The starting design is a helical minibinder of 63 residues that lays its second and third helices against human KCTD6, a BTB/POZ domain-containing protein.

Target sequence: MDNGDWGYMMTDPVTLNVGGHLYTTSLTTLTRYPDSMLGAMFGGDFPTARDPQGNYFIDRDGPLFRYVLNFLRTSELTLPLDFKEFDLLRKEADFYQIEPLIQCLNDPKPLYPMDTFEEVVELSSTRKLSKYSNPVAVIITQLTITTKVHSLLEGISNYFTKWNKHMMDTRDCQVSFTFGPCDYHQEVSLRVHLMEYITKQGFTIRNTRVHHMSERANENTVEHNWTFCRLARKTDD

Starting binder sequence: PSFEEIKAEYRKELDLLLDEVRKYSEKAAEQLDRLFENAKNEDRLQNVVDLAKESIELWKAQQ

Predicted complex (target, then binder):
Amino acid sequence: MDNGDWGYMMTDPVTLNVGGHLYTTSLTTLTRYPDSMLGAMFGGDFPTARDPQGNYFIDRDGPLFRYVLNFLRTSELTLPLDFKEFDLLRKEADFYQIEPLIQCLNDPKPLYPMDTFEEVVELSSTRKLSKYSNPVAVIITQLTITTKVHSLLEGISNYFTKWNKHMMDTRDCQVSFTFGPCDYHQEVSLRVHLMEYITKQGFTIRNTRVHHMSERANENTVEHNWTFCRLARKTDD
Amino acid sequence: PSFEEIKAEYRKELDLLLDEVRKYSEKAAEQLDRLFENAKNEDRLQNVVDLAKESIELWKAQQ
């Protein structure tokens, strides 16, 4: 077994002429993704075109190559805040066949903030408690779902029909259920089923809140709130 | 025509070019084959064919 000198190799810089723009980098960077067009061109036996100055020549968009090269260096896509050339950059990424870059360009989170938005569902359980009893008695419980996702409200109204006797005033963005002191266990059951339904629609809990109020001398009000969110996308081209 | 039908036509063209590429490098032919098989749209198919053609021209110019 040869345990020869492990001295490090100097990375020889190479200069690319991409559409008239010069870029200097290493072969290691260019071949970071061996299954890409760049990995094949620079990591294998392919002959490489040269410009008259002897630089490696690539007949592609020069200014956009800056972003491709920085992705090769960092494995992260970083764009200026108001970058507008997404379609053109996508064509360059497709030409170079750098699949992780193509995935970043299609990822709704960092690359399409205008094409994604959060949908929010608020689930609120409000209980009025009597101050006169020990232990404190539940007088009334109201469970309210508030959201602009109209299909969710329609689904709750259509799917949870066995709870219709508890259902109260339905407003544009709300569905509510009311329970008395003898059946508040049914509110807990409904709440669990609603949470399950909401999470099955792709929502996750963002936060929870508890708020206590003494609005009247003989009553306390306790509100539990669960905020659910999901990412949504507009239709892509 | 379907993408698979389009790909089949490009495959015929690439196979002819690969016969020539193998004269210079079996590894390059394997890389072209992999790039072609991974291609998910017609532009990529054309780009692989173009790379093969350009490489053949460059190899010939070096001789």

Target residues are labelled as such throughout; all others belong to the binder. At the centre of the interface, Ala28, Gln31, Leu32 and Leu51 gather around target Phe46, while Ser55, Leu58 and Trp59 cover target Pro47 on the same loop. In a more polar region, Lys40, Asn41 and Arg44 face target Asp94 and Glu99. All structures and binding effects described here are computed, not measured. Each round applies its swaps to the best design so far, the incumbent.

## Round 1: Asn47 and Leu58

In this model, aspartate in place of Asn47 with alanine in place of Leu58 appears to leave the binder no better or worse at binding. Aspartate still touches target Phe95, while the short alanine keeps target Pro47 but loses target Thr48 and Ala49. The starting design remains the incumbent.

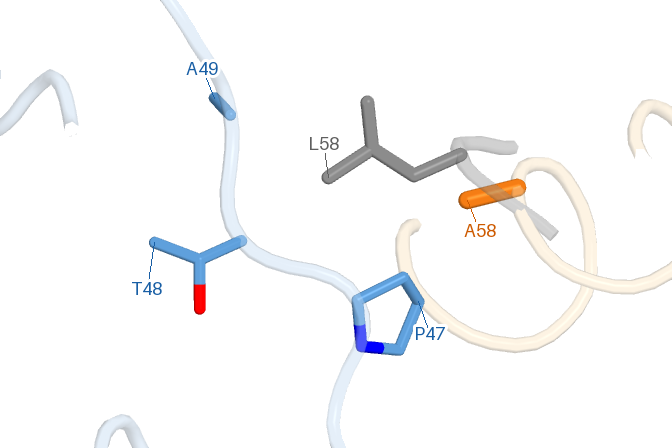
Alanine (orange) in place of Leu58 (gray), with target Pro47, Thr48 and Ala49 (blue). Only one of the repeated predictions is pictured each time, with dashes for its possible hydrogen bonds; only those that persist from model to model count as bonds in the text.

## Round 2: Ala28

Proline in place of Ala28 appears slightly beneficial to predicted binding. This second-helix position keeps target Phe46 and now also meets target Asp45, against which Ser25 stops resting. The ring may fit the target loop a little more closely, and the swap is carried forward.

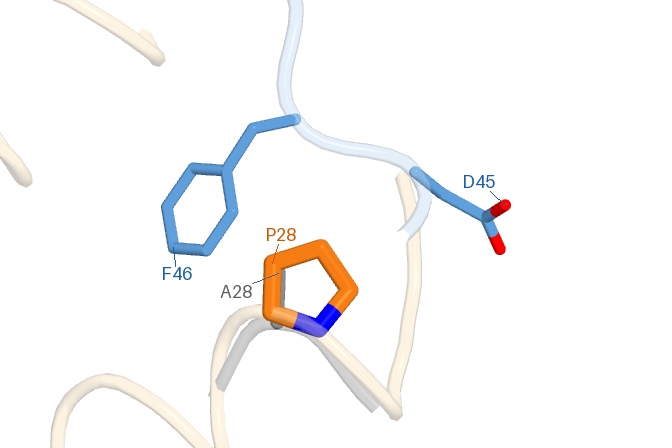
Proline in place of Ala28, with target Asp45 and Phe46.

## Round 3: Asn47

The predicted effect on affinity of aspartate in place of Asn47, now alone, is detrimental. Contact with target Phe95 persists, but Asn41 loses its hydrogen bond to target Asp94, and Arg44 its salt bridge to target Glu99. Negative charge may suit this acidic region poorly, although the neutral first round suggests that any penalty depends on context.

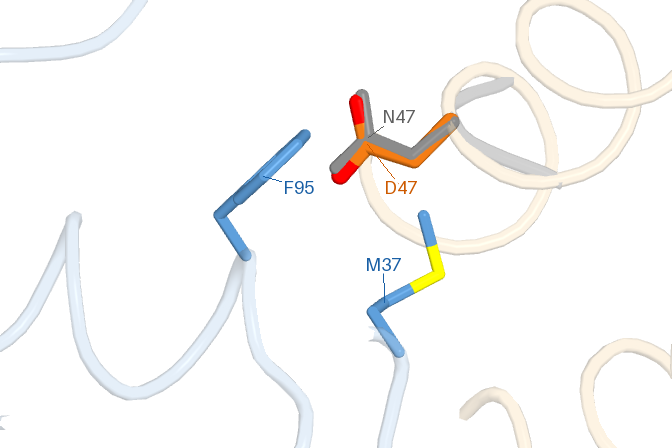
Aspartate in place of Asn47, with target Met37 and Phe95.

## Round 4: Lys27 and Asn41

At first pass, histidine in place of Lys27 with tyrosine in place of Asn41 seems to hurt predicted binding badly. Histidine stays against target Gly44 but lacks lysine's hydrogen bond to the backbone of target Gly43. In the binder's loop, tyrosine only grazes target Asp94, to which asparagine was hydrogen-bonded. Either loss could be responsible.

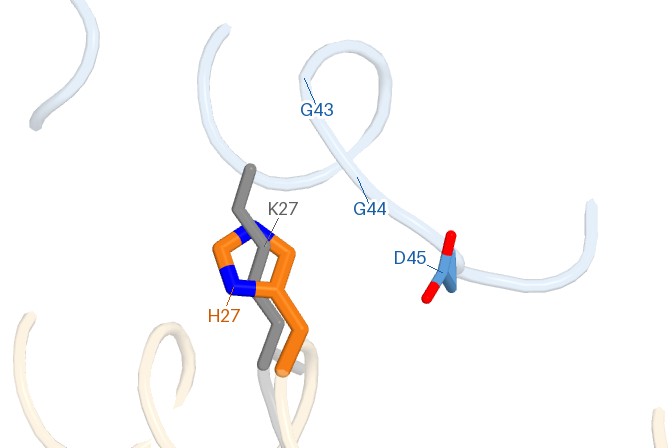
Histidine in place of Lys27, with target Gly43, Gly44 and Asp45.

## Round 5: Ser55

Introducing alanine in place of Ser55 gives no appreciable shift in predicted binding. Both small side chains sit against target Phe46 and Pro47 from the third helix, so the hydroxyl seems dispensable. The incumbent keeps serine.

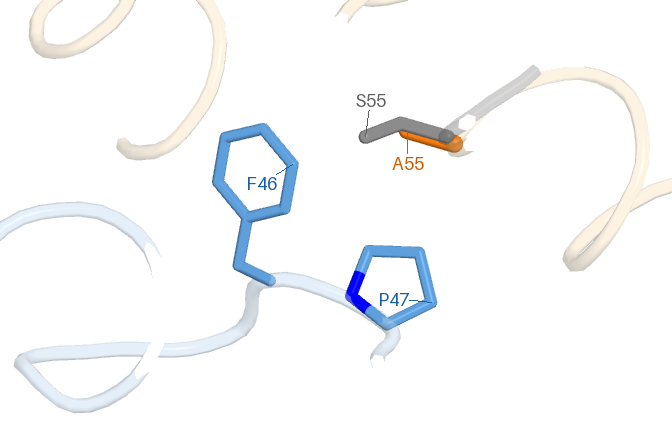
Alanine in place of Ser55, with target Phe46 and Pro47.

## Round 6: Pro28 and Gln31

With arginine in place of both Pro28 and Gln31, the binder is predicted to match the incumbent. Arg28 hydrogen-bonds to the backbone of target Ala40, Met41, Phe46 and Pro47, and Arg31 to that of target Pro34 and Gly43. Leu32 and Leu51, however, leave target Phe46. Polar gains may cancel nonpolar losses, and neither swap is kept.

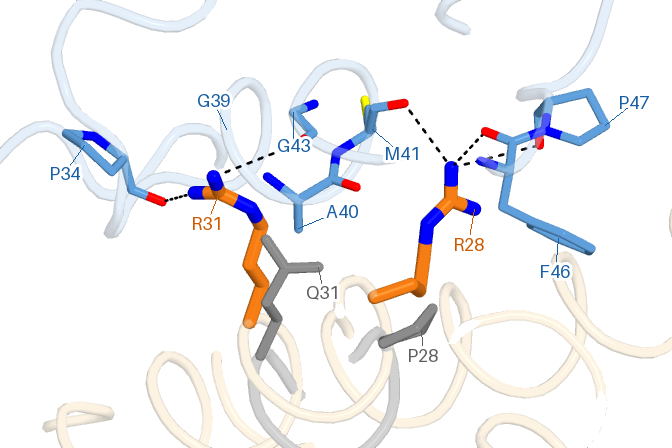
Arginines in place of Pro28 and Gln31, with target residues including Pro34, Ala40, Gly43 and Phe46.

## Round 7: Ser25

In this model, tyrosine in place of Ser25 appears to leave binding much as it was. This loop position trades a hydrogen bond to target Asp45 for surface contact with the same residue, apparently an even exchange. Serine stays.

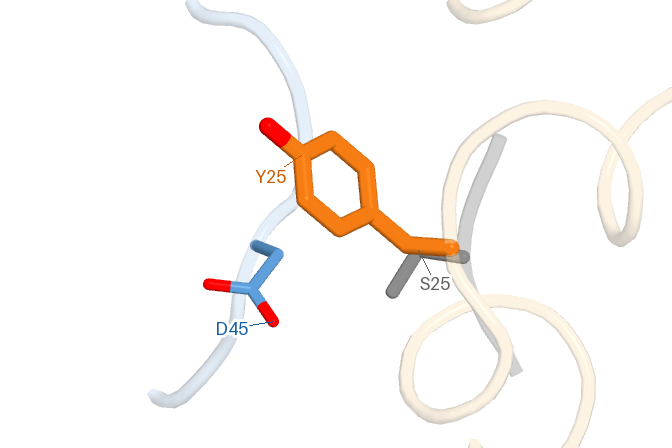
Tyrosine in place of Ser25, with target Asp45.

## Round 8: Leu32

Valine in place of Leu32 appears inconsequential for predicted binding. The shorter hydrophobic side chain still reaches target Phe46 from the second helix, which seems sufficient even though Leu51 loses target Met41. The incumbent stands.

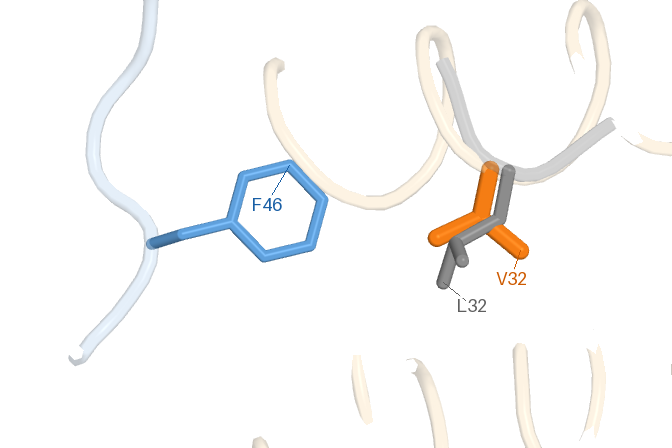
Valine in place of Leu32, with target Phe46.

## Round 9: Arg44 and Gln62

The expected effect on affinity of lysine in place of Arg44 with isoleucine in place of Gln62 is strongly detrimental. Lysine keeps the salt bridge to target Glu99 but not that to target Asp94, which also loses its hydrogen bond from Asn41. Position 62 scarcely reaches target Pro47 in either form. Weaker bonding to target Asp94 is a plausible cause, though neither swap is isolated.

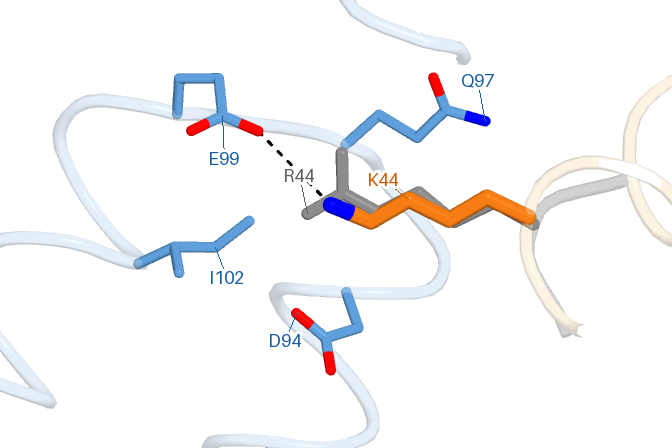
Lysine in place of Arg44, with target Asp94, Gln97 and Glu99.

## Round 10: Asn41 and Asn47

On a first look, arginine in place of Asn41 with leucine in place of Asn47 seems to hurt modelled binding severely. Arginine turns the hydrogen bond with target Asp94 into a salt bridge, and leucine keeps target Phe95, so the local contacts explain little. The cost may lie elsewhere: Asp43 approaches the like charge of target Asp94, and Lys40 loses its bridge to target Glu99.

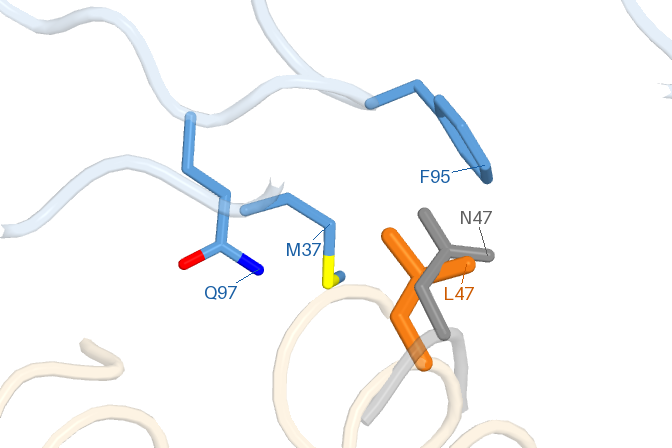
Leucine in place of Asn47, with target Met37, Phe95 and Gln97.

## Round 11: Lys40

Putting tyrosine in place of Lys40 brings no real shift in computed binding. The loop's salt bridge to target Glu99 gives way to a hydrogen bond and close contact with that residue, which may compensate for the lost charge. Lysine is retained.

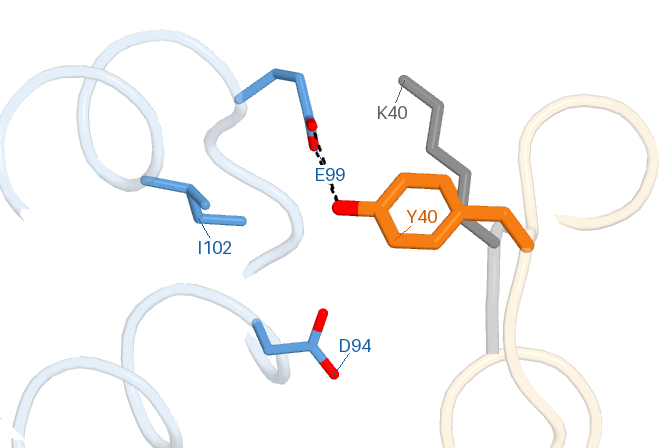
Tyrosine in place of Lys40, with target Asp94, Glu99 and Ile102.

## Round 12: Gln31 and Leu51

With tyrosine in place of Gln31 and phenylalanine in place of Leu51, the binder is predicted to outperform the incumbent. Tyrosine keeps target Ala40 and Phe46, spreads over target Gly39, Gly43 and Gly44, and hydrogen-bonds to the backbone of target Gly43. Glycines leave the main chain exposed, offering a surface that a flat ring can cover. Phenylalanine meets target Met37, Met41 and Phe46, as leucine did, perhaps filling the space more fully. Both swaps are carried forward, and their contributions cannot be separated.

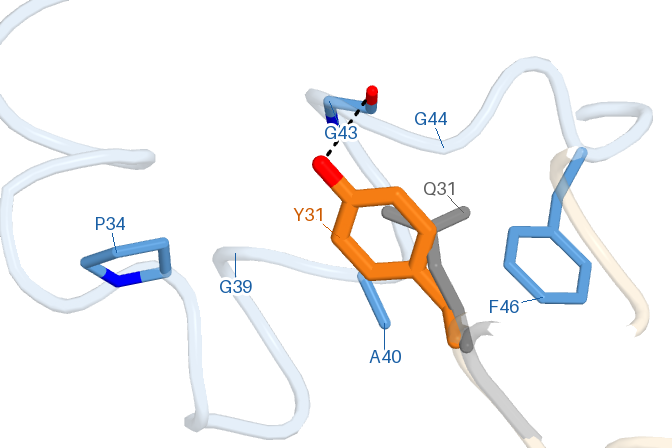
Tyrosine in place of Gln31, with target Gly39, Ala40, Gly43, Gly44 and Phe46.

## Round 13: Arg44

In this model, glutamine in place of Arg44 appears to leave the binder slightly better at binding. The salt bridges to target Asp94 and Glu99 disappear, but glutamine hydrogen-bonds to both side chain and backbone of target Asp94 and still touches target Gln97. Well-placed hydrogen bonds may matter more here than charge. The swap joins the incumbent.

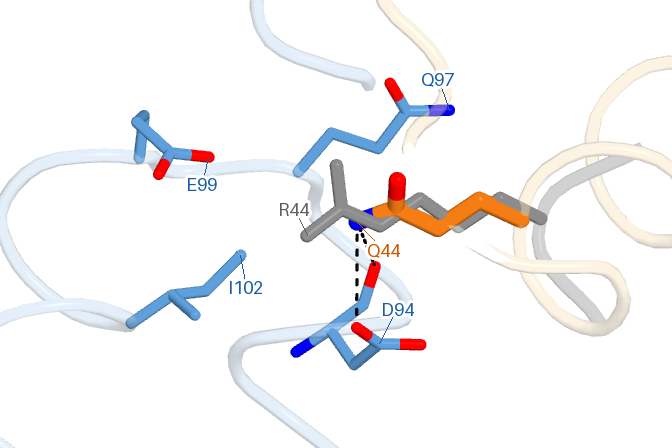
Glutamine in place of Arg44, with target Asp94, Gln97 and Glu99.

## Round 14: Lys27 and Trp59

Histidine in place of Lys27 with glutamate in place of Trp59 appears highly detrimental to predicted binding. Histidine gives up the backbone hydrogen bond to target Gly43 and contact with target Gly44, merely brushing target Asp45. Glutamate still meets target Pro47, but offers a charge where there was an aromatic face. Histidine here has now accompanied two large declines, though never alone.

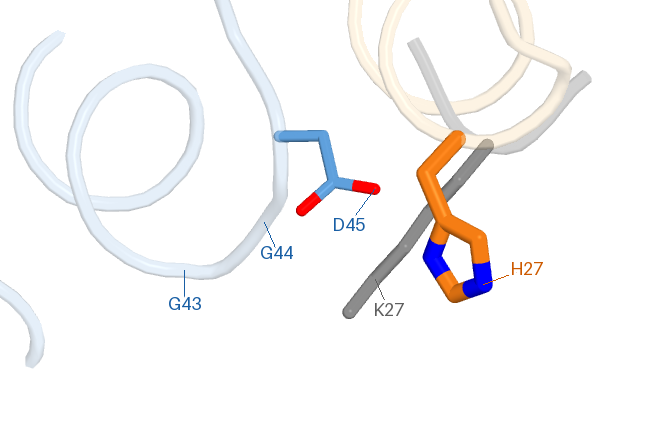
Histidine in place of Lys27, with target Gly43, Gly44 and Asp45.

## Round 15: Val21 and Tyr31

The computed effect on affinity of leucine in place of Val21 with asparagine in place of Tyr31 is detrimental. Position 21, in the first helix, makes no lasting target contact either way. Asparagine keeps target Ala40 and Phe46, bonding to the former's backbone, but both it and Lys27 lose target Gly43 and Gly44. Uncovering these glycines probably contributes.

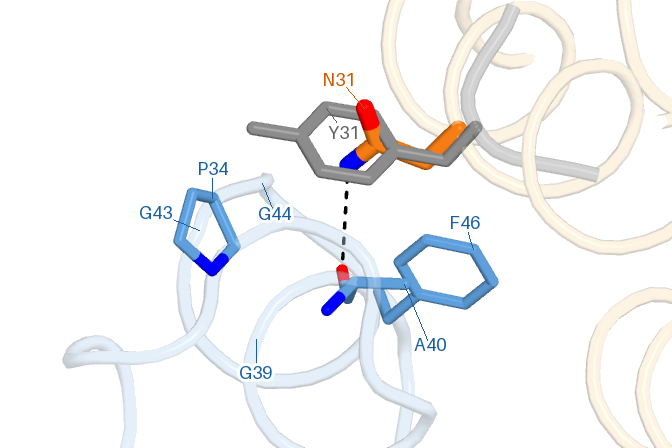
Asparagine in place of Tyr31, with target Ala40, Gly43, Gly44 and Phe46.

## Round 16: Ser55

At first pass, methionine in place of Ser55 seems to hurt predicted binding. It adds target Phe46 to serine's contact with target Pro47, but Phe51 loses target Met41 and Phe46. The longer side chain may displace its neighbour one helical turn away.

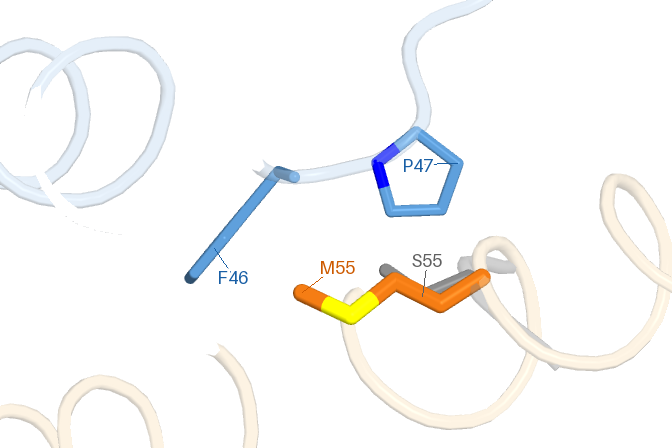
Methionine in place of Ser55, with target Phe46 and Pro47.

## Round 17: Glu54

Introducing leucine in place of Glu54 yields no clear shift in expected binding. Glutamate only skims target Ala49 and leucine finds no consistent partner, suggesting that this third-helix position lies at the margin of the site. The incumbent is unchanged.

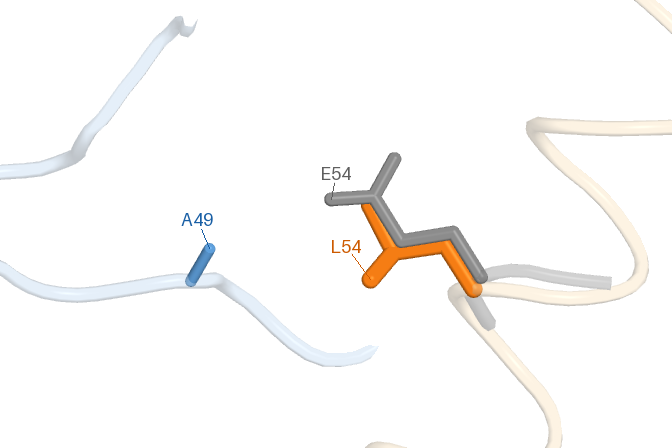
Leucine in place of Glu54, with target Ala49.

## Round 18: Ser55

With tyrosine in place of Ser55, the binder is predicted to fall far below the incumbent. Like methionine, tyrosine reaches target Phe46 as well as target Pro47, while Phe51 parts from target Met41 and Phe46. A rigid ring may be harder still to accommodate.

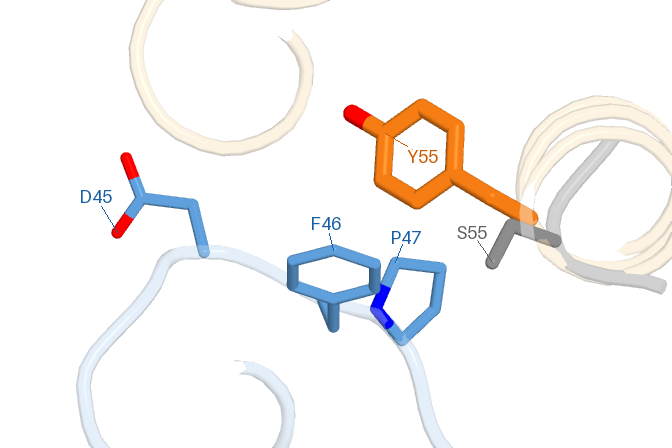
Tyrosine in place of Ser55, with target Asp45, Phe46 and Pro47.

## Round 19: Ser55

In this model, leucine in place of Ser55 appears to leave the binder far worse at binding. It too touches target Phe46 and Pro47, but now Leu32 loses target Phe46, Lys27 its bond to target Gly43, and Lys40 its bridge to target Glu99. Crowding would account for all three larger residues and for the tolerance of alanine.

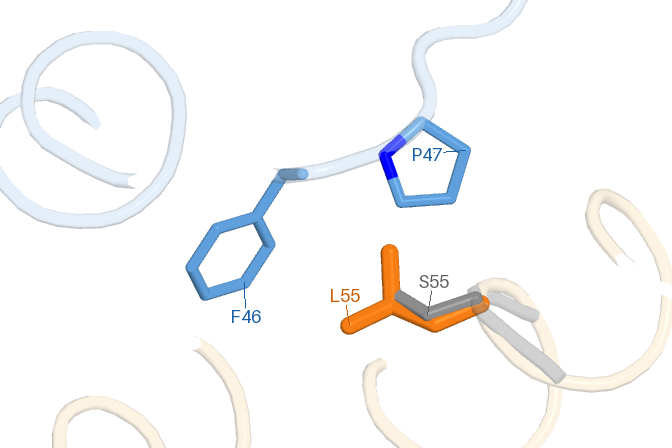
Leucine in place of Ser55, with target Phe46 and Pro47.

## The final design and its interface

The best design is the incumbent from round 13, with proline in place of Ala28, tyrosine in place of Gln31, glutamine in place of Arg44 and phenylalanine in place of Leu51. It is predicted to bind far better than the start, and its interface is modelled with confidence.

Final binder sequence: PSFEEIKAEYRKELDLLLDEVRKYSEKPAEYLDRLFENAKNEDQLQNVVDFAKESIELWKAQQ

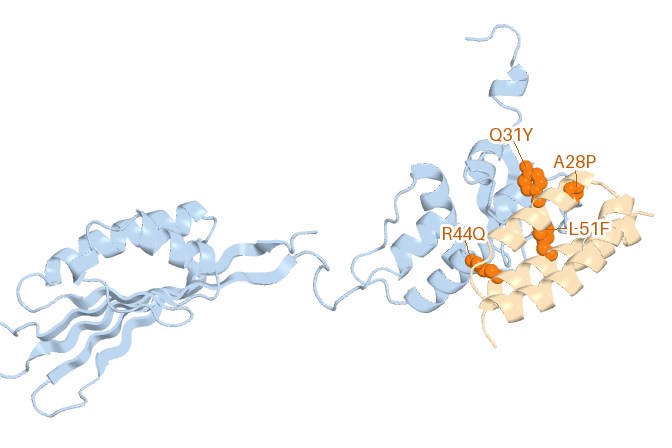
The final complex, with the target pale blue, the binder pale orange and side chains that differ from the start as orange spheres.

The predictions favor a close nonpolar fit around target Phe46, supplied by Pro28, an aliphatic residue at position 32 and the aromatic pair Tyr31 and Phe51. Lys27 and Tyr31 should reach the exposed backbone of target Gly43. Beside target Pro47, which Leu58 and Trp59 help to cover, position 55 is best kept as small as serine or alanine.

At the acidic patch, the predictions favor the neutral amides Asn41 and Gln44 hydrogen-bonding to target Asp94, Asn47 beside target Phe95, and lysine or tyrosine at position 40 facing target Glu99. They disfavor bulk at position 55, aspartate alone at position 47 and, on the weaker evidence of paired swaps, histidine at position 27 or replacement of Asn41.